Our target is a bacterial Hpt domain-containing protein, or possibly one domain of it: MPRVTIDPDLADLVPGYLGNRRADVDRIGAALAVSDFATVRRLGHSMKGTGGGYGFDEITRLGGGIEDAALVTDADTVRALNSELAHYLAVVEVDYGAASVFPDRPS

We start from this 71-residue minibinder: MKEKIRRTKRNVRISKKSVRILEKWLSKAKAKGDDYSAEEHQSNLEQHIARLEYYKERLRELEAEYRRLNA

Predicted structure:
């Protein structure tokens, strides 16, 4: 199972971020159904741009791949990467490292 | 009760930090012209500001109640 260690300062933000990425899976599917590669490209770009701030390197990689495939209108590659993204979001486990022992942990 | 006050203070601290992070990310996205990321950060920022204000008010209420019960 993929494990990601995230800065504990971001713990409050992570559930919302991952929820938005699950919604993006659906949005990419809907955009592909009408050949709206501009929307697919923008969603891929946003994933590529936001994943690194959290530490989700896989989301960054998948976002970049989706953006690149959309630029050349490669629907099959977009679909495959979108399926990989959906699977990653279903199985990823988040760990909030050593800062969790900070003021809320010494007991 | 002191435990509820302590938890609410912690939630204020966490919410303040989330607001600060989102403000920074929003500013960076705007500087890059990344409208989709900026839109997401703006929406998250509004939600976290509202949550911060809720916890601040909750804390004021709890502290007033504690003073009243221990007067």
């Amino acid at each position: 199972m993929p494990r990601v260690t995230i800065d504990p300062d971001l713990a409050d933000l992570v559930p919302g971020y991952l929820g938005n990425r699950r919604a993006d899976v659906d949005r990419i599917g809907a955009a592909l159904a009408v050949s709206d590669f501009a929307t697919v490209r923008r969603l891929g770009h946003s994933m590529k741009g936001t994943g690194g701030g959290y530490g989700f390197d896989e989301i960054t990689r998948l976002g970049g791949g989706i953006e690149d495939a959309a630029l050349v209108t490669d629907a099959d590659t977009v679909r495959a990467l979108n399926s990989e993204l959906a699977h990653y979001l279903a199985v990823v486990e988040v760990d909030y490292g050593a800062a969790s022992v900070f003021p809320d942990r010494p007991s | 009760m002191k435990e509820k006050i302590r938890r609410t203070k912690r939630n204020v601290r966490i919410s303040k930090k989330s607001v600060r992070i989102l403000e920074k990310w929003l500013s960076k996205a705007k500087a890059k012209g990344d409208d989709y990321s900026a839109e997401e950060h703006q929406s998250n920022l509004e939600q976290h500001i509202a949550r911060l204000e809720y916890y601040k008010e909750r804390l004021r209420e709890l502290e007033a109640e504690y003073r009243r019960l221990n007067a």

The site lies on the target's helices, where Leu10, Leu13 and Tyr54 offer hydrophobic surface, Asp9 and Asp12 negative charge, and Arg21, Arg41 and Arg42 positive charge. Every structure and outcome here is computed, not measured, and may be mistaken. Each round edits the best binder so far, which we call the template.

We begin with D34V and R51D. Loop residue Asp34 grazes target His45, while Arg51, on the binder's second helix, forms a salt bridge with target Asp12. At first pass, the pair seems to hurt predicted binding badly. No reliable pose emerges. Placing aspartate opposite aspartate could cause repulsion, though the loop edit may contribute.

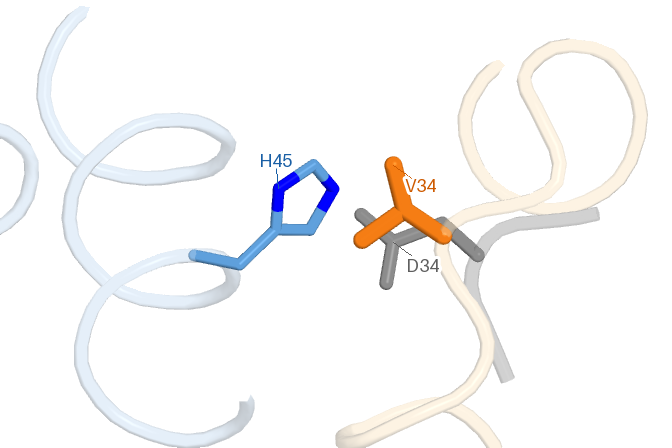
D34V near target His45, overlaid on the earlier pose, with the old side chain gray, the new one orange and the target blue. These views use one predicted model apiece and draw its polar contacts as dashes; some don't hold up in repeat predictions, and the text doesn't count them.

Round two combines I21V and H41R. Ile21, on the first helix, rests against target Leu10 and Leu13, and His41, on the second, against target Thr50. This form is predicted to perform far worse than the template. The shorter valine keeps only Leu13, and the arginine finds no lasting partner. Binder Tyr36 picks up target Ser46, apparently too little to compensate.

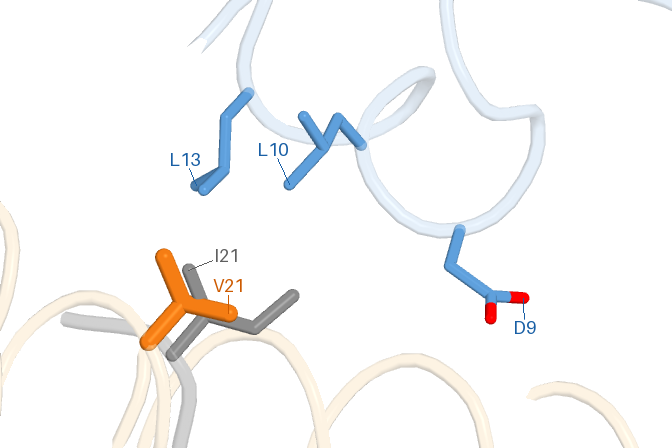
I21V beside target Asp9, Leu10 and Leu13.

Next is E40I, on the second helix, where Glu40 pairs with target Arg21. Under this edit, predicted affinity drops steeply. The model cannot place the binder with confidence, plausibly because isoleucine offers the arginine no opposite charge.

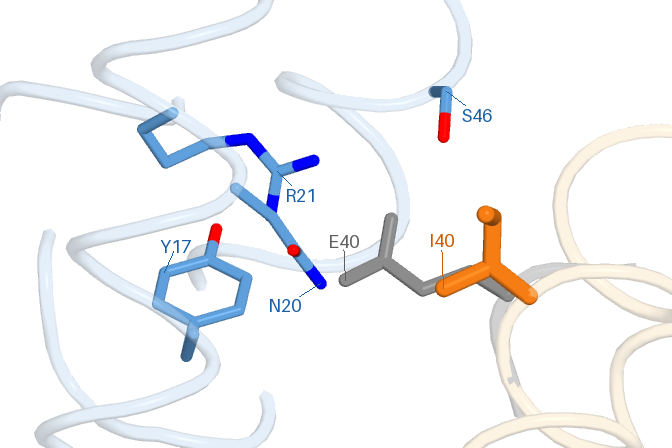
E40I overlaid on the earlier pose, near target Tyr17, Asn20, Arg21 and Ser46.

Round four tries I21T and L22E. Both original residues lean on target Leu13, and Ile21 also on Leu10. The prediction is that binding suffers heavily. There is no dependable pose, and polar side chains probably make poor partners for these leucines.

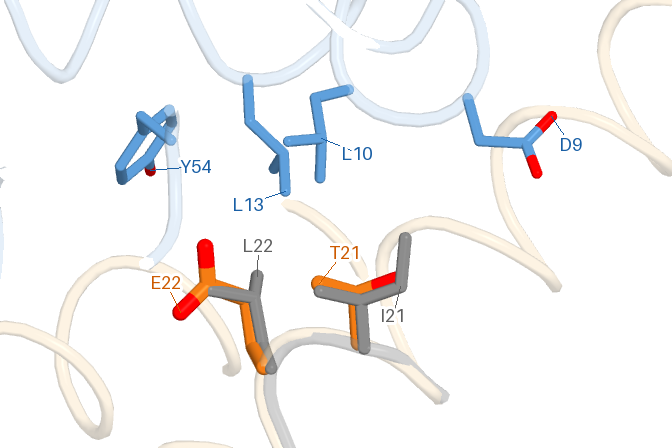
I21T and L22E overlaid on the earlier pose, with target Asp9, Leu10, Leu13 and Tyr54.

Now take K17H and N44S. First-helix Lys17 lies against target Asp9 and forms a salt bridge with it, while second-helix Asn44 brushes target Asn20. Swap these in and the modelled binding is much like the template's. Histidine still touches Asp9 without the bridge, serine has no steady partner, and binder Glu40 gains target Thr50. The bridge may be dispensable, or its loss offset.

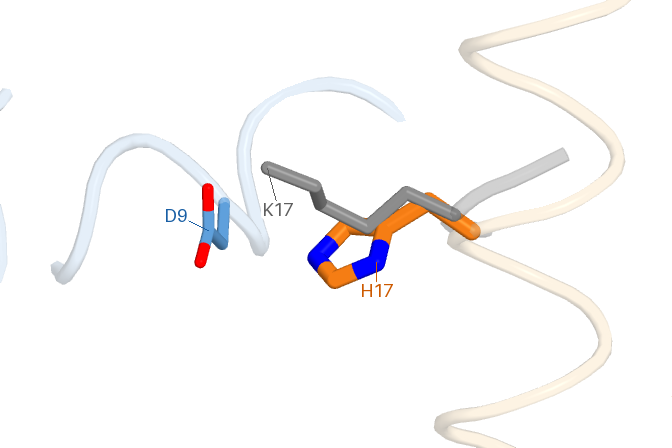
K17H beside target Asp9.

Round six brings K2E and N44A. Lys2, early in the first helix, has no regular target contact, and Asn44 only skims target Asn20. Given these edits, the model expects improved binding, so this becomes the template. Neither new residue holds on to the target, though binder Glu40 again reaches target Thr50. Alanine may steady the helix, but the contacts don't settle which edit helps.

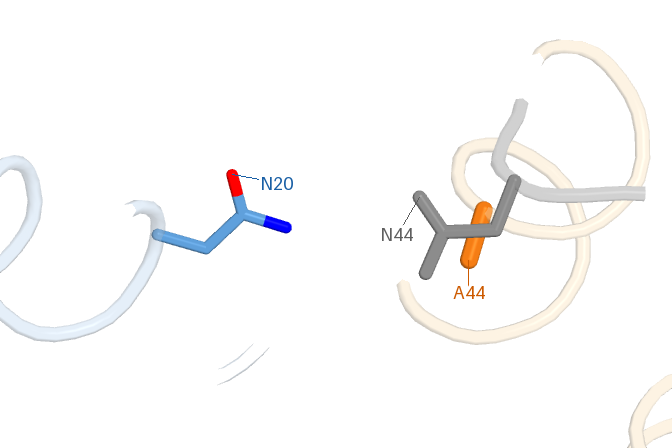
N44A near target Asn20.

Then comes L22F, replacing a leucine that sits against target Leu13. This seems to damage predicted binding severely. No convincing pose is found. Phenylalanine is hydrophobic too, so its larger, rigid ring may simply not fit.

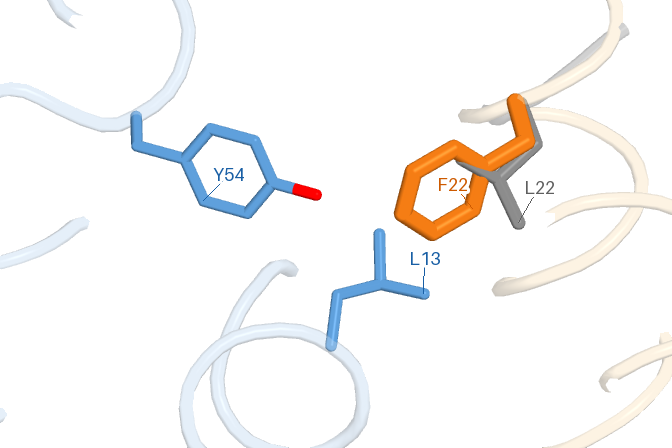
L22F overlaid on the earlier pose, near target Leu13 and Tyr54.

Round eight is H41N, changing the histidine that touches target Thr50. Against the target, this form is predicted to do worse than the template. Asparagine loses that contact, and a hydrogen bond between binder Asp34 and target His45 also disappears. Since arginine misses Thr50 as well, the ring's shape may be what suits this spot.

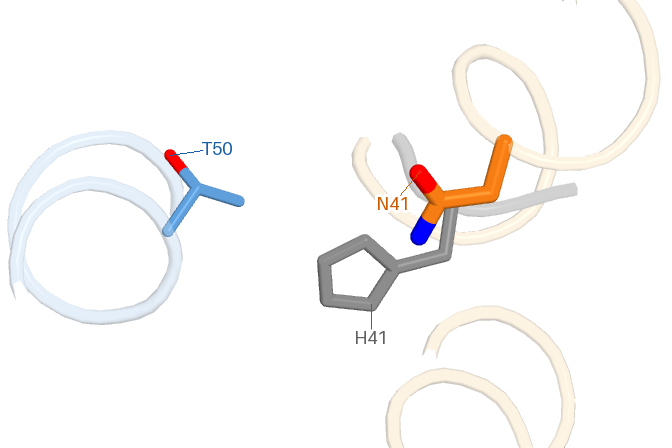
H41N near target Thr50.

We turn to Y36D and R51Q, both on the second helix. Tyr36 lies against target Arg42 and His45, and Arg51 pairs with target Asp12. With these edits, computed affinity rises, and both carry forward. Aspartate keeps the tyrosine's partners and adds a salt bridge to target Arg41, while glutamine holds Asp12 through a hydrogen bond. An acid plausibly suits this positive patch, but we cannot divide the credit.

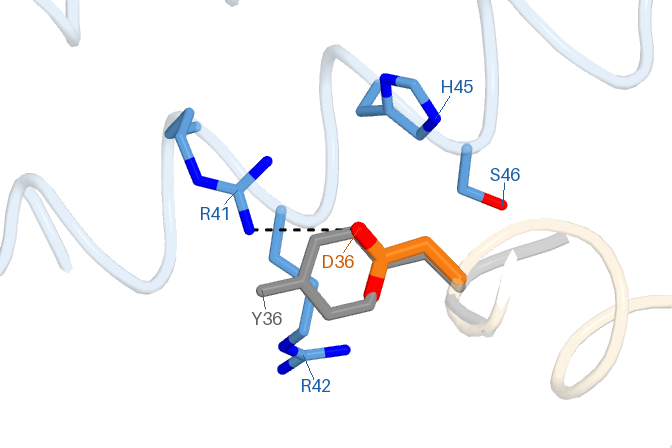
Y36D among target Arg41, Arg42, His45 and Ser46.

Round ten makes S37V next door, where the serine lightly touches target His45, Ser46, Gly49 and Thr50. The edit is predicted to help binding and joins the template. Valine settles against target Gly49, although binder Glu40 loses a hydrogen bond to target Asn20. Glycine has no side chain, so it probably leaves a hollow that a compact hydrophobic group can fill.

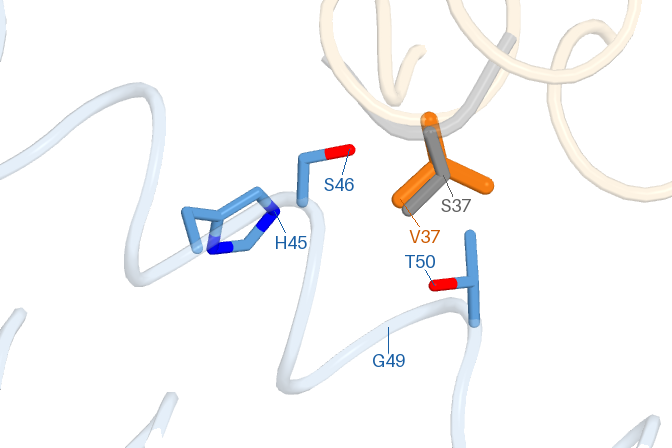
S37V among target His45, Ser46, Gly49 and Thr50.

Next, E57K reverses the charge of a second-helix residue with no steady target contact. Swap it in and the binder is expected to bind about as before, so the template stands. The lysine finds no partner either, and probably sits too far away to matter.

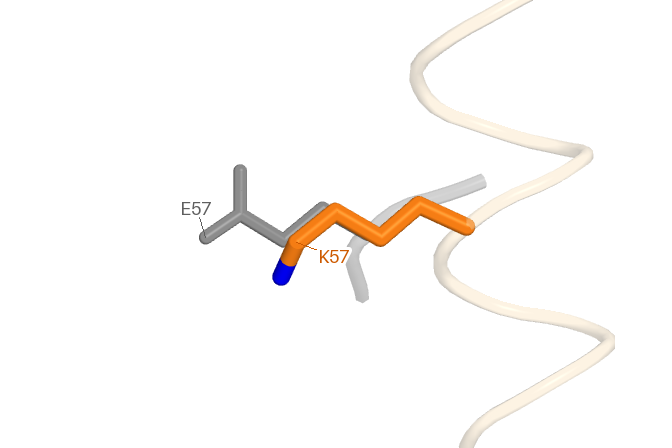
E57K, with no target residue close enough to draw.

Round twelve pairs W25E with Q51P. First-helix Trp25 covers target Leu10, Gly53 and Tyr54, and Gln51 hydrogen-bonds to target Asp12. Here the model expects greatly diminished binding. Both positions lose their contacts and the pose shifts. Glutamate cannot replace a broad aromatic surface, and proline tends to disrupt helices, so either could be responsible.

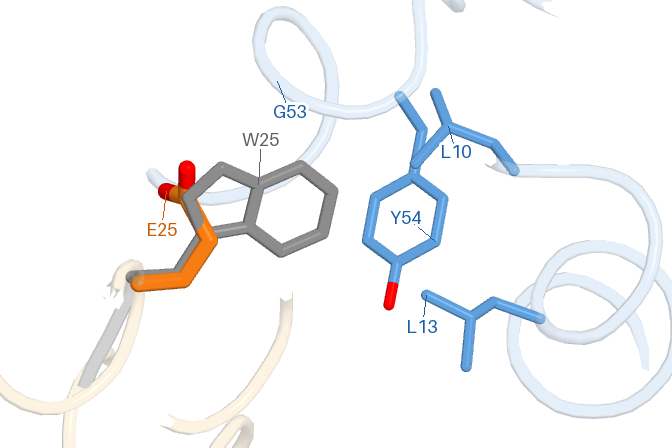
W25E near target Leu10, Leu13, Gly53 and Tyr54.

Now consider I21L and E40Y. Ile21 meets target Asp9, Leu10 and Leu13, while Glu40 pairs with target Arg21 and touches Thr50. Together, the edits seem to hurt predicted binding sharply. Leucine keeps only Leu13. Tyrosine reaches target Tyr17, Asn20, Thr50 and Tyr54, hydrogen-bonding to Asn20, but the salt bridge is gone and binder His41 loses Thr50. The extra contacts apparently cannot replace those given up.

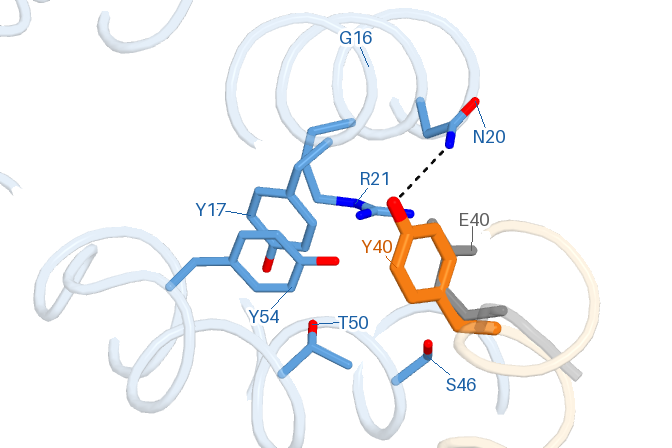
E40Y among target Gly16, Tyr17, Asn20, Arg21, Ser46, Thr50 and Tyr54.

Round fourteen tests K17F, at the lysine paired with target Asp9. This form is computed to perform far below the template. It yields no trustworthy pose. Because the histidine variant holds up without the salt bridge, the likelier trouble is a bulky, nonpolar ring beside an acid.

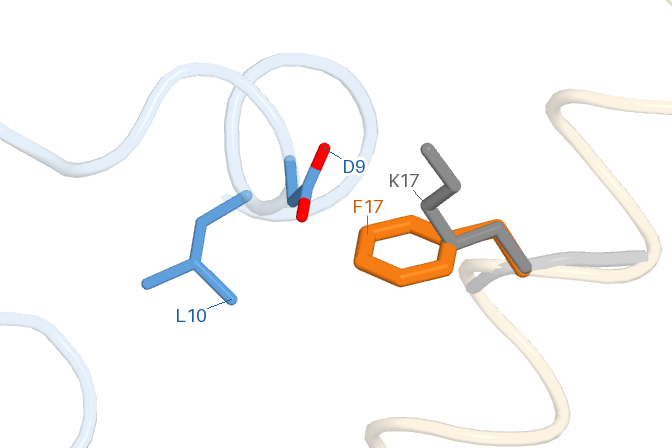
K17F overlaid on the earlier pose, near target Asp9 and Leu10.

Then we have S18V and Q51Y. First-helix Ser18 touches target Leu13, and both it and Gln51 hydrogen-bond to target Asp12. Under these edits, predicted affinity falls a long way. Valine keeps Leu13, but both hydrogen bonds vanish, and binder Ile14 and Ile21 lose target Asp12 and Leu13 respectively. The tyrosine and binder Arg7, Arg10 and Asn11 instead engage the target's tail, between Val101 and Arg105, seemingly a poor trade.

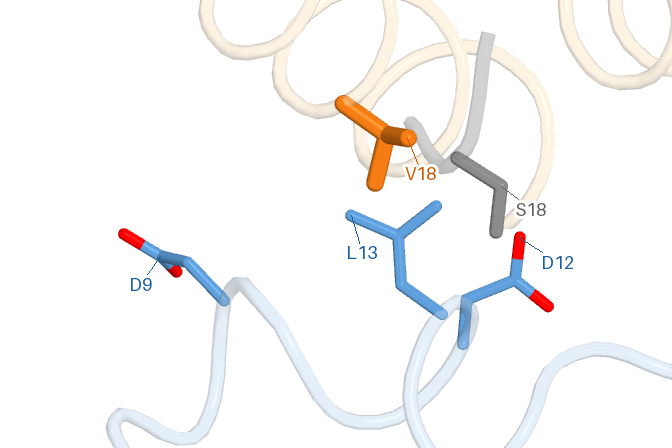
S18V beside target Asp9, Asp12 and Leu13.

Round sixteen combines M1L and D36W. Met1, at the chain's start, has no steady target contact, while Asp36 pairs with target Arg41 and touches Arg42 and His45. The pair seems to make little difference to predicted binding, and the template stays. Leucine remains unengaged, and tryptophan lies against all three target residues without a salt bridge. Its broad ring may compensate for the missing charge.

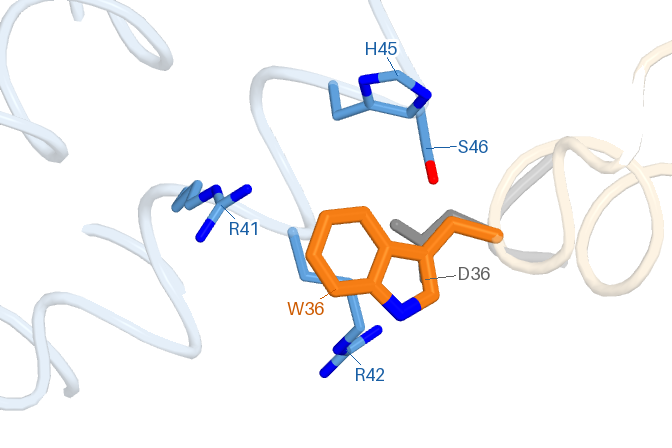
D36W among target Arg41, Arg42, His45 and Ser46.

The best design comes from round ten and carries K2E, Y36D, S37V, N44A and R51Q. It has a confidently modelled interface and is predicted to bind far better than the start: MEEKIRRTKRNVRISKKSVRILEKWLSKAKAKGDDDVAEEHQSALEQHIAQLEYYKERLRELEAEYRRLNA

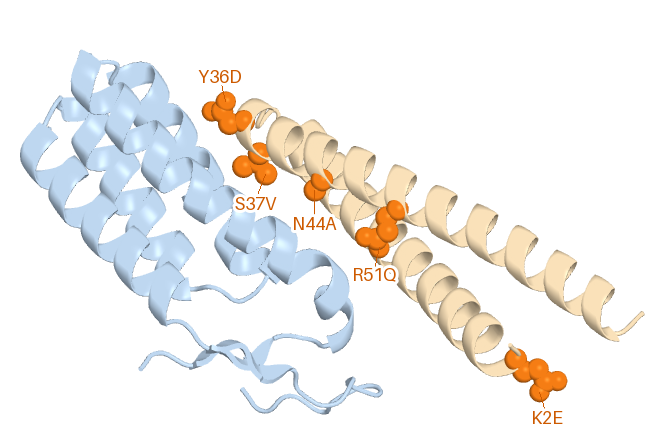
The final complex, with the target pale blue, the binder pale orange and side chains that differ from the start as orange spheres.

So what does this target want? On the binder's first helix, the predictions favor Ile21, Leu22 and Trp25 over the hydrophobic patch around target Leu10, Leu13 and Tyr54, with Lys17 facing target Asp9. Around target Asp12, they favor packing from Ile14 and hydrogen bonds from Ser18, His48 and Gln51. Further along the site, they favor binder Asp34 at target His45, Val37 over target Gly49, Glu40 opposite target Arg21 and His41 against target Thr50. Binder position 36 appears flexible, accepting either an acid or a large ring beside the target's arginines.

The predictions discourage phenylalanine at binder positions 17 and 22, loss of the acid at 40, and replacement of His41. From paired edits, and so less certainly, they also warn against reshaping Ile21, putting polar groups on the hydrophobic patch, and giving up the hydrogen-bond donors that face target Asp12.